Biochemist: A tyrosine in an aromatic-rich loop stands out at this site on adenosylmethionine decarboxylase from the Patescibacteria group. The target sequence is: MKNTWGKPRTKNFVLIRGKHLIIDAYGIKEKKLKNQRAIKKLLGGLPKKFKMRTLRQPAVAKVVSDKYYDWGISGFVMLYESHISLHTWPNEGYVAMDIYSCKDFNDKEIVKYLKKYWSCGKIKVKTILRG

The starting antibody Fv, numbered sequentially along each chain, is: VH: QVQLVQSGAEVKKPGSSVKVSCKASGGSDFFVKISWVRQAPGQGLEYLGWILPFHEFPKYNEKFKGRVTITADKSTSTAYMELSSLRSEDTAVYYCARQDHFAGSGHPGEYWGQGTMVTVSS VL: DVVMTQSPLSLPVTLGQPASISCRSSQSLVFDPGPTRLYWFQQRPGQSPRRLIYKASNRDSGVPDRFSGSGSGTDFTLKISRVEAEDVGVYYCMQSSDQLQTFGQGTKLEIK

The predicted pose of the binder on its target:
């Protein structure tokens, strides 16, 4: 299936309404995954790097509970094109991110940027076309 | 409830490798961390590393980097610790420990295996 | 690496008397966000370790109320209000920060 969202197709007229990039990153220093201010800045800045526009300020919260071993950060930014979300597990060195957009974006460039940002040891990526 | 059963004792020569298994029954494999800890005779507990079996991602104590390999097989609910280039100083009881945190219940060292004695002698 | 230092390393106690074990970390275990990841384990002779205390002061299910944990930052204490014969064994503190676990040296509790 081609990643040519919004362009006419040659044979089968399959409508692609969005692209969902699912990212799991590992081996990240605990301090990075607990930094609420830096994560809010990441969510606010990332859309601009990939020509997406924020609809509202990023929402970022600490997940704090006596029931949870690993208190992390949850973040979400609403875009005109859909959303970016993340959840961190600082003691496991792990972050789960979702990037969903109805506007096409360069998966490889986003993944390259995030790998550098997190300084992660391992990154797993899955792309799902929606429609 | 959760029970961790380890493989039997082993006697090894210096320079060889050993692979210890840790089979879990009960509990969920979804949000699990399996840790490996050893104890030399008359000594304290020493941490080797952990794995997130669902994510297939291990983390190692720097002291053992390059000699320890931690893996998991989700289909059999079994974790493995392999230690290579064995020395007499590696003679110890090797424990696995399980941490379940799904539904908010888990902290490190919640469940322990019975231990596996590994003896390294020429 | 966070170094955990226990004292005393050997603790002979008379039955029915209190016991106190100190644990000090080389770095503060206070995190924002995050709970204090300081734990106490008991290892009876010939047995696997058993967790007694999680998050510095919370007693695990089935642990007698004569056991209590306290402290914060770098200084932590495990107390046994009245030592019983079954309390013989080695006690370890452990921290679980920086994606790494480190144990104290252990404190051997014996009955005089």

What surrounds that tyrosine?

Structural biologist: It is target Y69, and the heavy CDR3 rests against it. Other antibody loops reach target Y26, W71, N91 and E92. All structures and outcomes here are computed, and no experiment supports what they suggest about binding.

Biochemist: What does heavy F57L do?

Structural biologist: It ranks lower than the start. Heavy F57, in CDR2, lies against target Y26, G27 and K122. The leucine variant cannot be placed reliably, so a need for the broad aromatic face is only an inference. Phenylalanine stays.

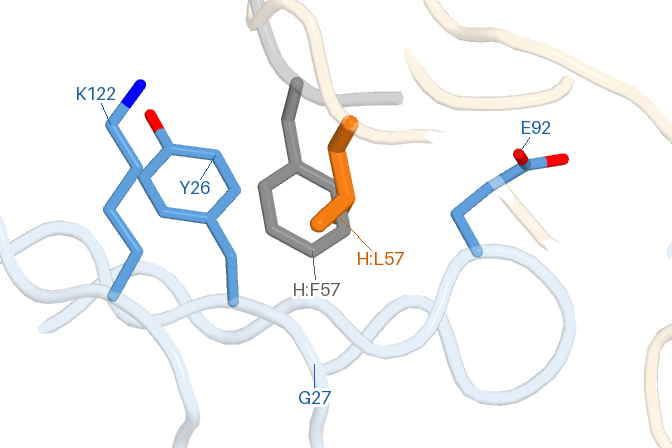
Heavy F57L is shown near target Y26, G27 and K122, with the old side chain gray, the new one orange and target residues blue. These views use one predicted model apiece and draw its polar contacts as dashes; a bond that most other predictions lack is treated as absent in the text.

Biochemist: And light P35N?

Structural biologist: This replacement is predicted to strengthen binding. The CDR1 proline rests on target Y69 and W71, whereas asparagine hydrogen-bonds to the Y69 backbone, and light D32 now meets W71. A polar side chain or a less constrained loop may help. This becomes the best design so far.

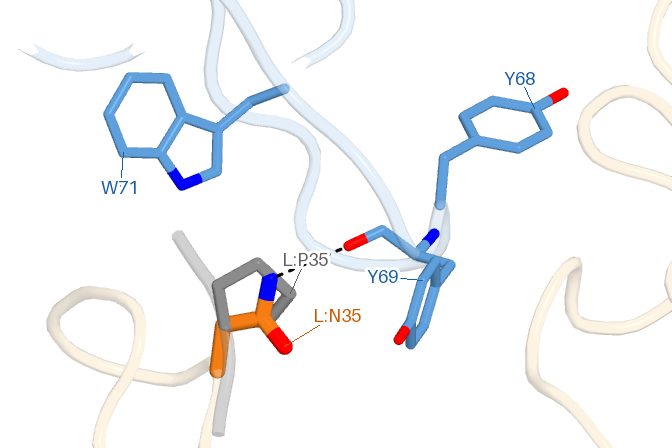
Light P35N is shown with target Y68, Y69 and W71.

Biochemist: How does heavy K33N fare on that background?

Structural biologist: Predicted binding is weaker. In the best design so far, this CDR1 lysine hydrogen-bonds to target N91 and lies along E92, forming a salt bridge with it. Asparagine keeps no consistent contact, probably because it lacks the reach and the charge. Lysine is retained.

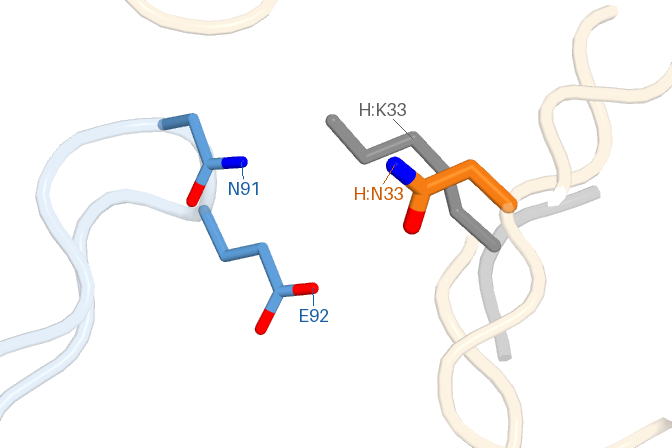
Heavy K33N appears beside target N91 and E92.

Biochemist: What about heavy F57Y/light Q99L?

Structural biologist: The pair ranks far lower and is dropped. Light Q99, in CDR3, hydrogen-bonds to the backbone of target I28 and P90 and leans on N91. A leucine side chain cannot make those bonds, while tyrosine adds a hydroxyl to the ring that meets target Y26. With no dependable structure and two changes together, neither can take the blame alone.

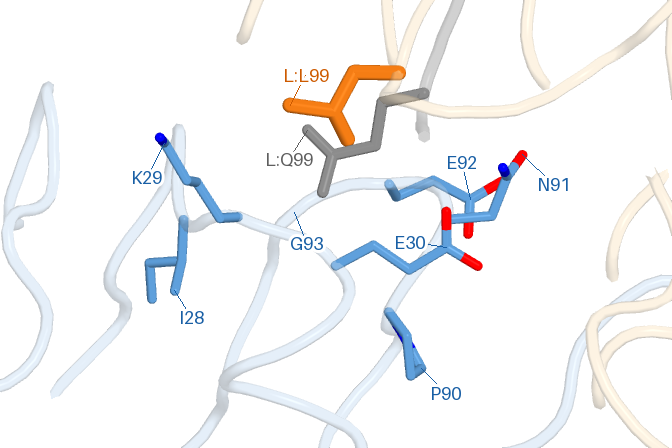
Light Q99L is shown among target I28, E30, P90 and N91.

Biochemist: How does heavy K33Q compare?

Structural biologist: It is a poorer predicted binder, so lysine stays. Glutamine only grazes target E92, with neither the salt bridge nor the bond to N91, and heavy Q99, H107 and P108 lose their hold on target Y69. Both neutral amides fall short, which suggests that the positive charge matters.

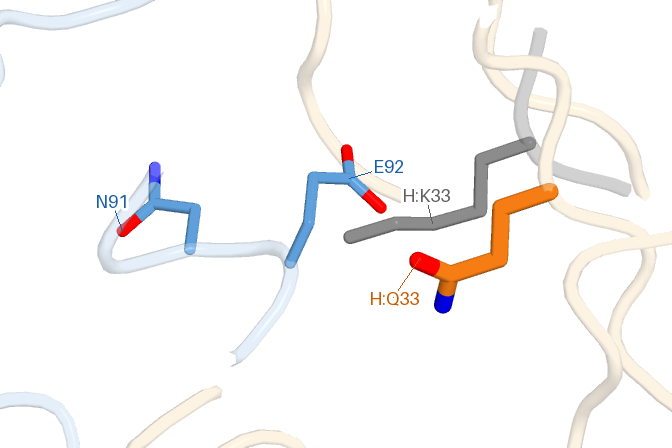
Heavy K33Q is drawn with target N91 and E92.

Biochemist: And heavy F57I?

Structural biologist: It is computed to be unfavorable and is set aside. Isoleucine still touches target Y26 and K122 but misses G27, and light N35 loses its bond to target Y69. Together with the leucine result, this suggests that a flat ring fits here better than a branched hydrocarbon.

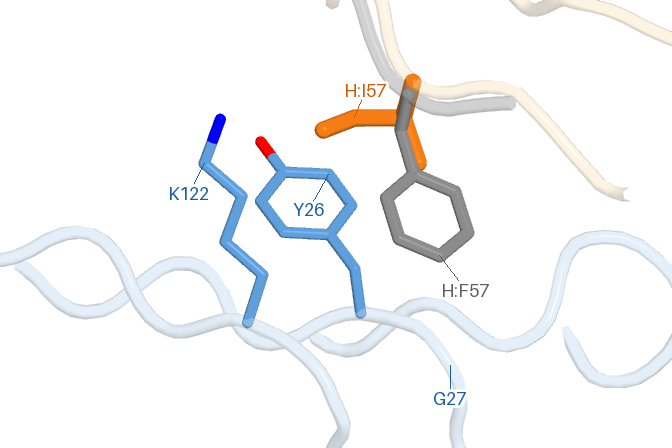
Heavy F57I appears with target Y26, G27 and K122.

Biochemist: What happens with heavy F31S/H101R?

Structural biologist: This step is predicted to weaken binding, and neither replacement is kept. Heavy F31, in CDR1, rests on target W89, while serine merely brushes E92. In CDR3, arginine turns the histidine's contact with target E92 into a salt bridge. Lost aromatic packing may outweigh that gain, or arginine may fit poorly where heavy K33 already pairs with that glutamate. The step cannot separate these explanations.

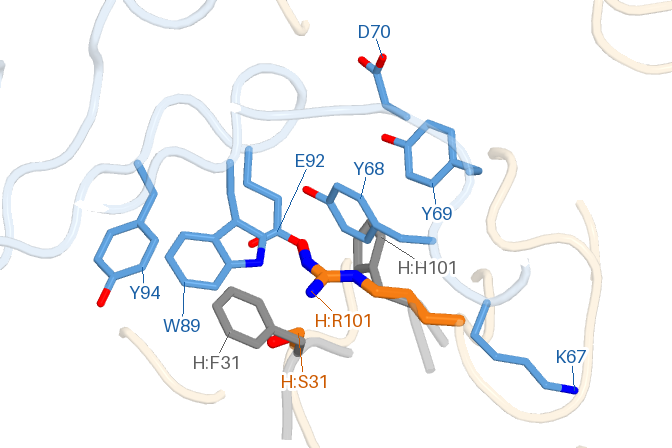
Heavy F31S/H101R is shown with target Y69, W89, E92 and Y94.

Biochemist: What does heavy F102Q do?

Structural biologist: Predicted binding is about the same. This CDR3 phenylalanine lies against target W89, and glutamine finds no lasting partner. Elsewhere, light F31 gains a backbone hydrogen bond to target K34, while light N35 loses its bond to target Y69. The ring's contact seems dispensable here, but the best design so far is unchanged.

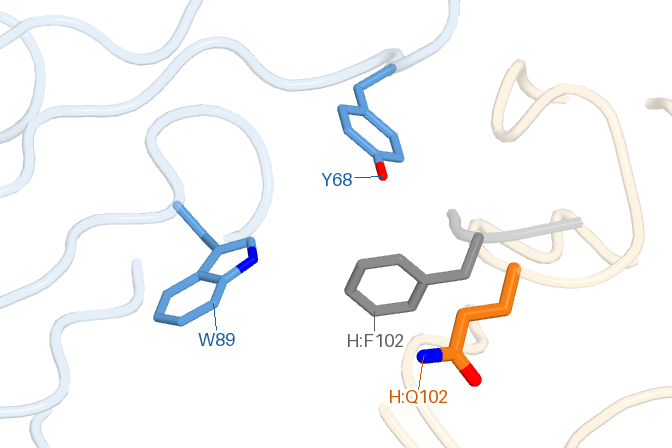
Heavy F102Q is drawn beside target Y68 and W89.

Biochemist: How about heavy G104E/light F31T?

Structural biologist: The pair ranks higher, and both are carried forward. In heavy CDR3, glutamate settles against target K67, which glycine hardly reaches, and an acidic side chain plausibly suits that lysine. In light CDR1, phenylalanine skims target E30 and K34, and threonine skims K34 and W71. Light R37 gives up salt bridges with target E30 and D70 and bonds to the Y69 backbone in place of light N35. Neither replacement can be credited separately.

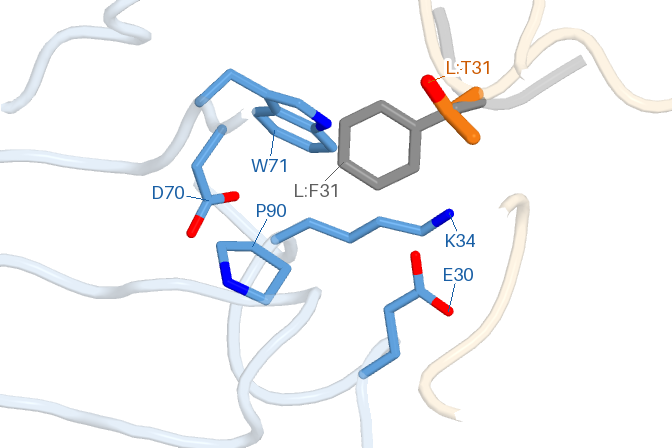
Light F31T is shown near target E30, K34 and W71.

Biochemist: And light D32Y/Q99H?

Structural biologist: Predicted binding is much weaker, so both are discarded. Light D32, in CDR1, touches target W71, and light Q99 bonds to the backbone of target I28 and P90. Bulkier rings may disturb either spot, but the variant has no trustworthy placement. Both pairs that replace light Q99 fall far behind, which implicates it without isolating it.

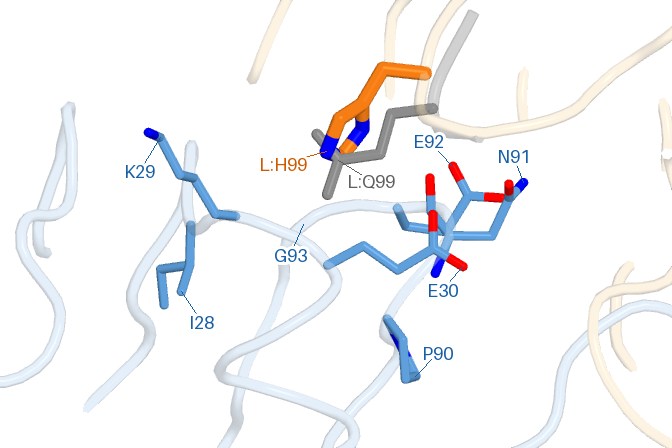
Light Q99H appears among target I28, E30, P90 and N91.

Biochemist: What comes of heavy F102G?

Structural biologist: It ranks lower, and phenylalanine stays. Glycine loses the contact with target W89, while heavy H101 comes off target Y69 and heavy E104 off target K67. Glutamine also gives up W89 at no clear cost, albeit on an earlier background, so the likelier trouble is that glycine loosens the CDR3 loop.

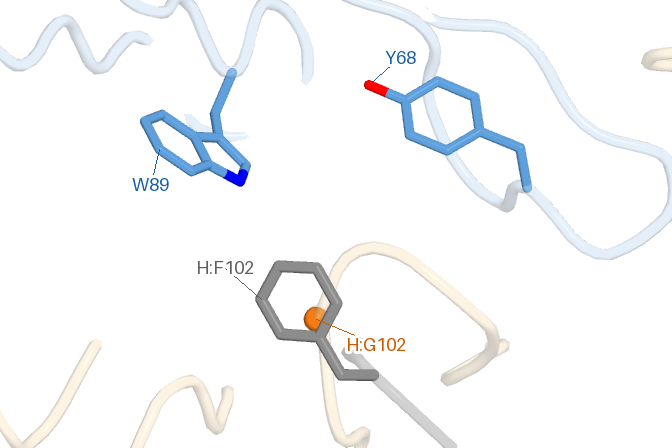
Heavy F102G is shown with target Y68 and W89.

Biochemist: How does heavy H101L fare?

Structural biologist: It is a better predicted binder and becomes the best design so far. Leucine touches target Y69 and E92, just as histidine does, so its partners alone do not explain the gain. It may fit more snugly against the tyrosine ring and the glutamate's carbon stem. Heavy F31 also reaches target Y94, and heavy H55 and light T31 gain backbone hydrogen bonds to target K124 and K34, respectively, although contacts from heavy F57 to target K122 and heavy E104 to target K67 lapse.

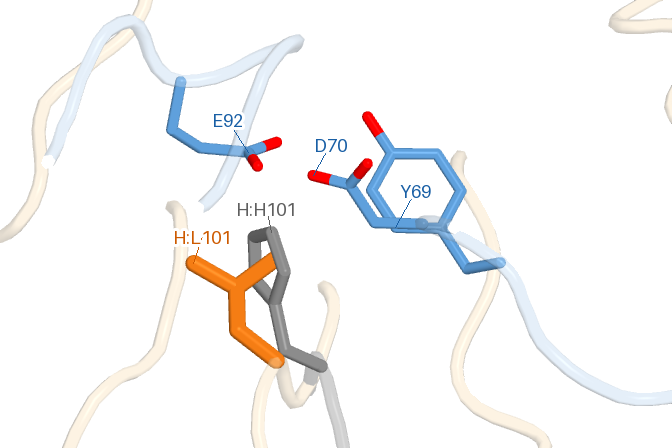
Heavy H101L is drawn with target Y69, D70 and E92.

Biochemist: What about heavy F31M?

Structural biologist: It ranks about level. Phenylalanine covers target W89 and Y94, while methionine keeps only W89, and heavy E104 regains target K67. A sizeable hydrophobic side chain may be enough here. Phenylalanine is retained.

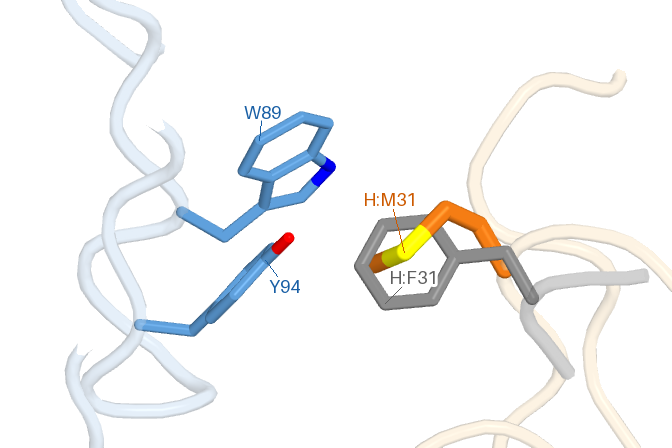
Heavy F31M appears beside target W89 and Y94.

Biochemist: And light D98P?

Structural biologist: It is computed to be strongly unfavorable, so aspartate stays. This CDR3 aspartate scarcely meets target E30 and N91, and proline presses against both. However, light R37 loses its hydrogen bond and packing with target N91, and light T31 loses its bond to target K34. New hydrogen bonds to target D70 and W71 evidently do not compensate. Proline's rigid backbone may shift how the light chain sits.

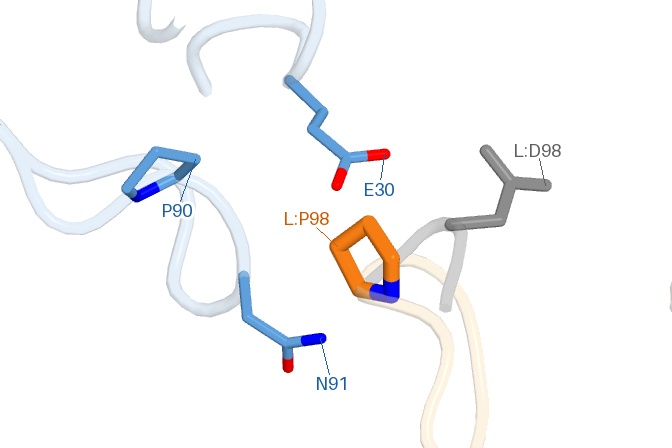
Light D98P is shown with target E30, P90 and N91.

Biochemist: Which design ranks highest overall?

Structural biologist: The one with heavy H101L/G104E and light F31T/P35N. It ranks far higher than the start, and its predicted interface carries moderate confidence. Its sequence is: VH: QVQLVQSGAEVKKPGSSVKVSCKASGGSDFFVKISWVRQAPGQGLEYLGWILPFHEFPKYNEKFKGRVTITADKSTSTAYMELSSLRSEDTAVYYCARQDLFAESGHPGEYWGQGTMVTVSS VL: DVVMTQSPLSLPVTLGQPASISCRSSQSLVTDPGNTRLYWFQQRPGQSPRRLIYKASNRDSGVPDRFSGSGSGTDFTLKISRVEAEDVGVYYCMQSSDQLQTFGQGTKLEIK

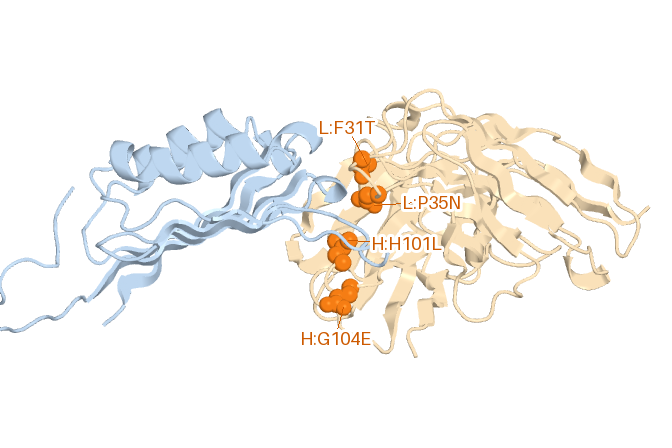
The whole final complex shows the target in pale blue and the binder in pale orange, with side chains that differ from the start as orange spheres.

Biochemist: So what does this target want from a binder?

Structural biologist: The predictions favor enclosing target Y69 with heavy Q99, L101, H107 and P108, and surrounding target E92 with heavy W50, L52 and L101 plus the positive charge of heavy K33. They favor phenylalanine at heavy 57 against target Y26, and accept either phenylalanine or methionine at heavy 31 against target W89.

On the light chain, they prefer asparagine to proline at 35, although its backbone bond does not persist and it ends up against target W71. Light R37, S96 and Q99 form a polar network around target N91, with light R37 again pairing with target E30 and D70. Heavy E104, which ends up bonded to target Y68, and light T31 are supported only as a pair.

The predictions disfavor neutral amides at heavy 33, branched aliphatic side chains at heavy 57, glycine at heavy 102 and proline at light 98. Replacing light Q99 also looks risky, though that evidence comes only from paired replacements.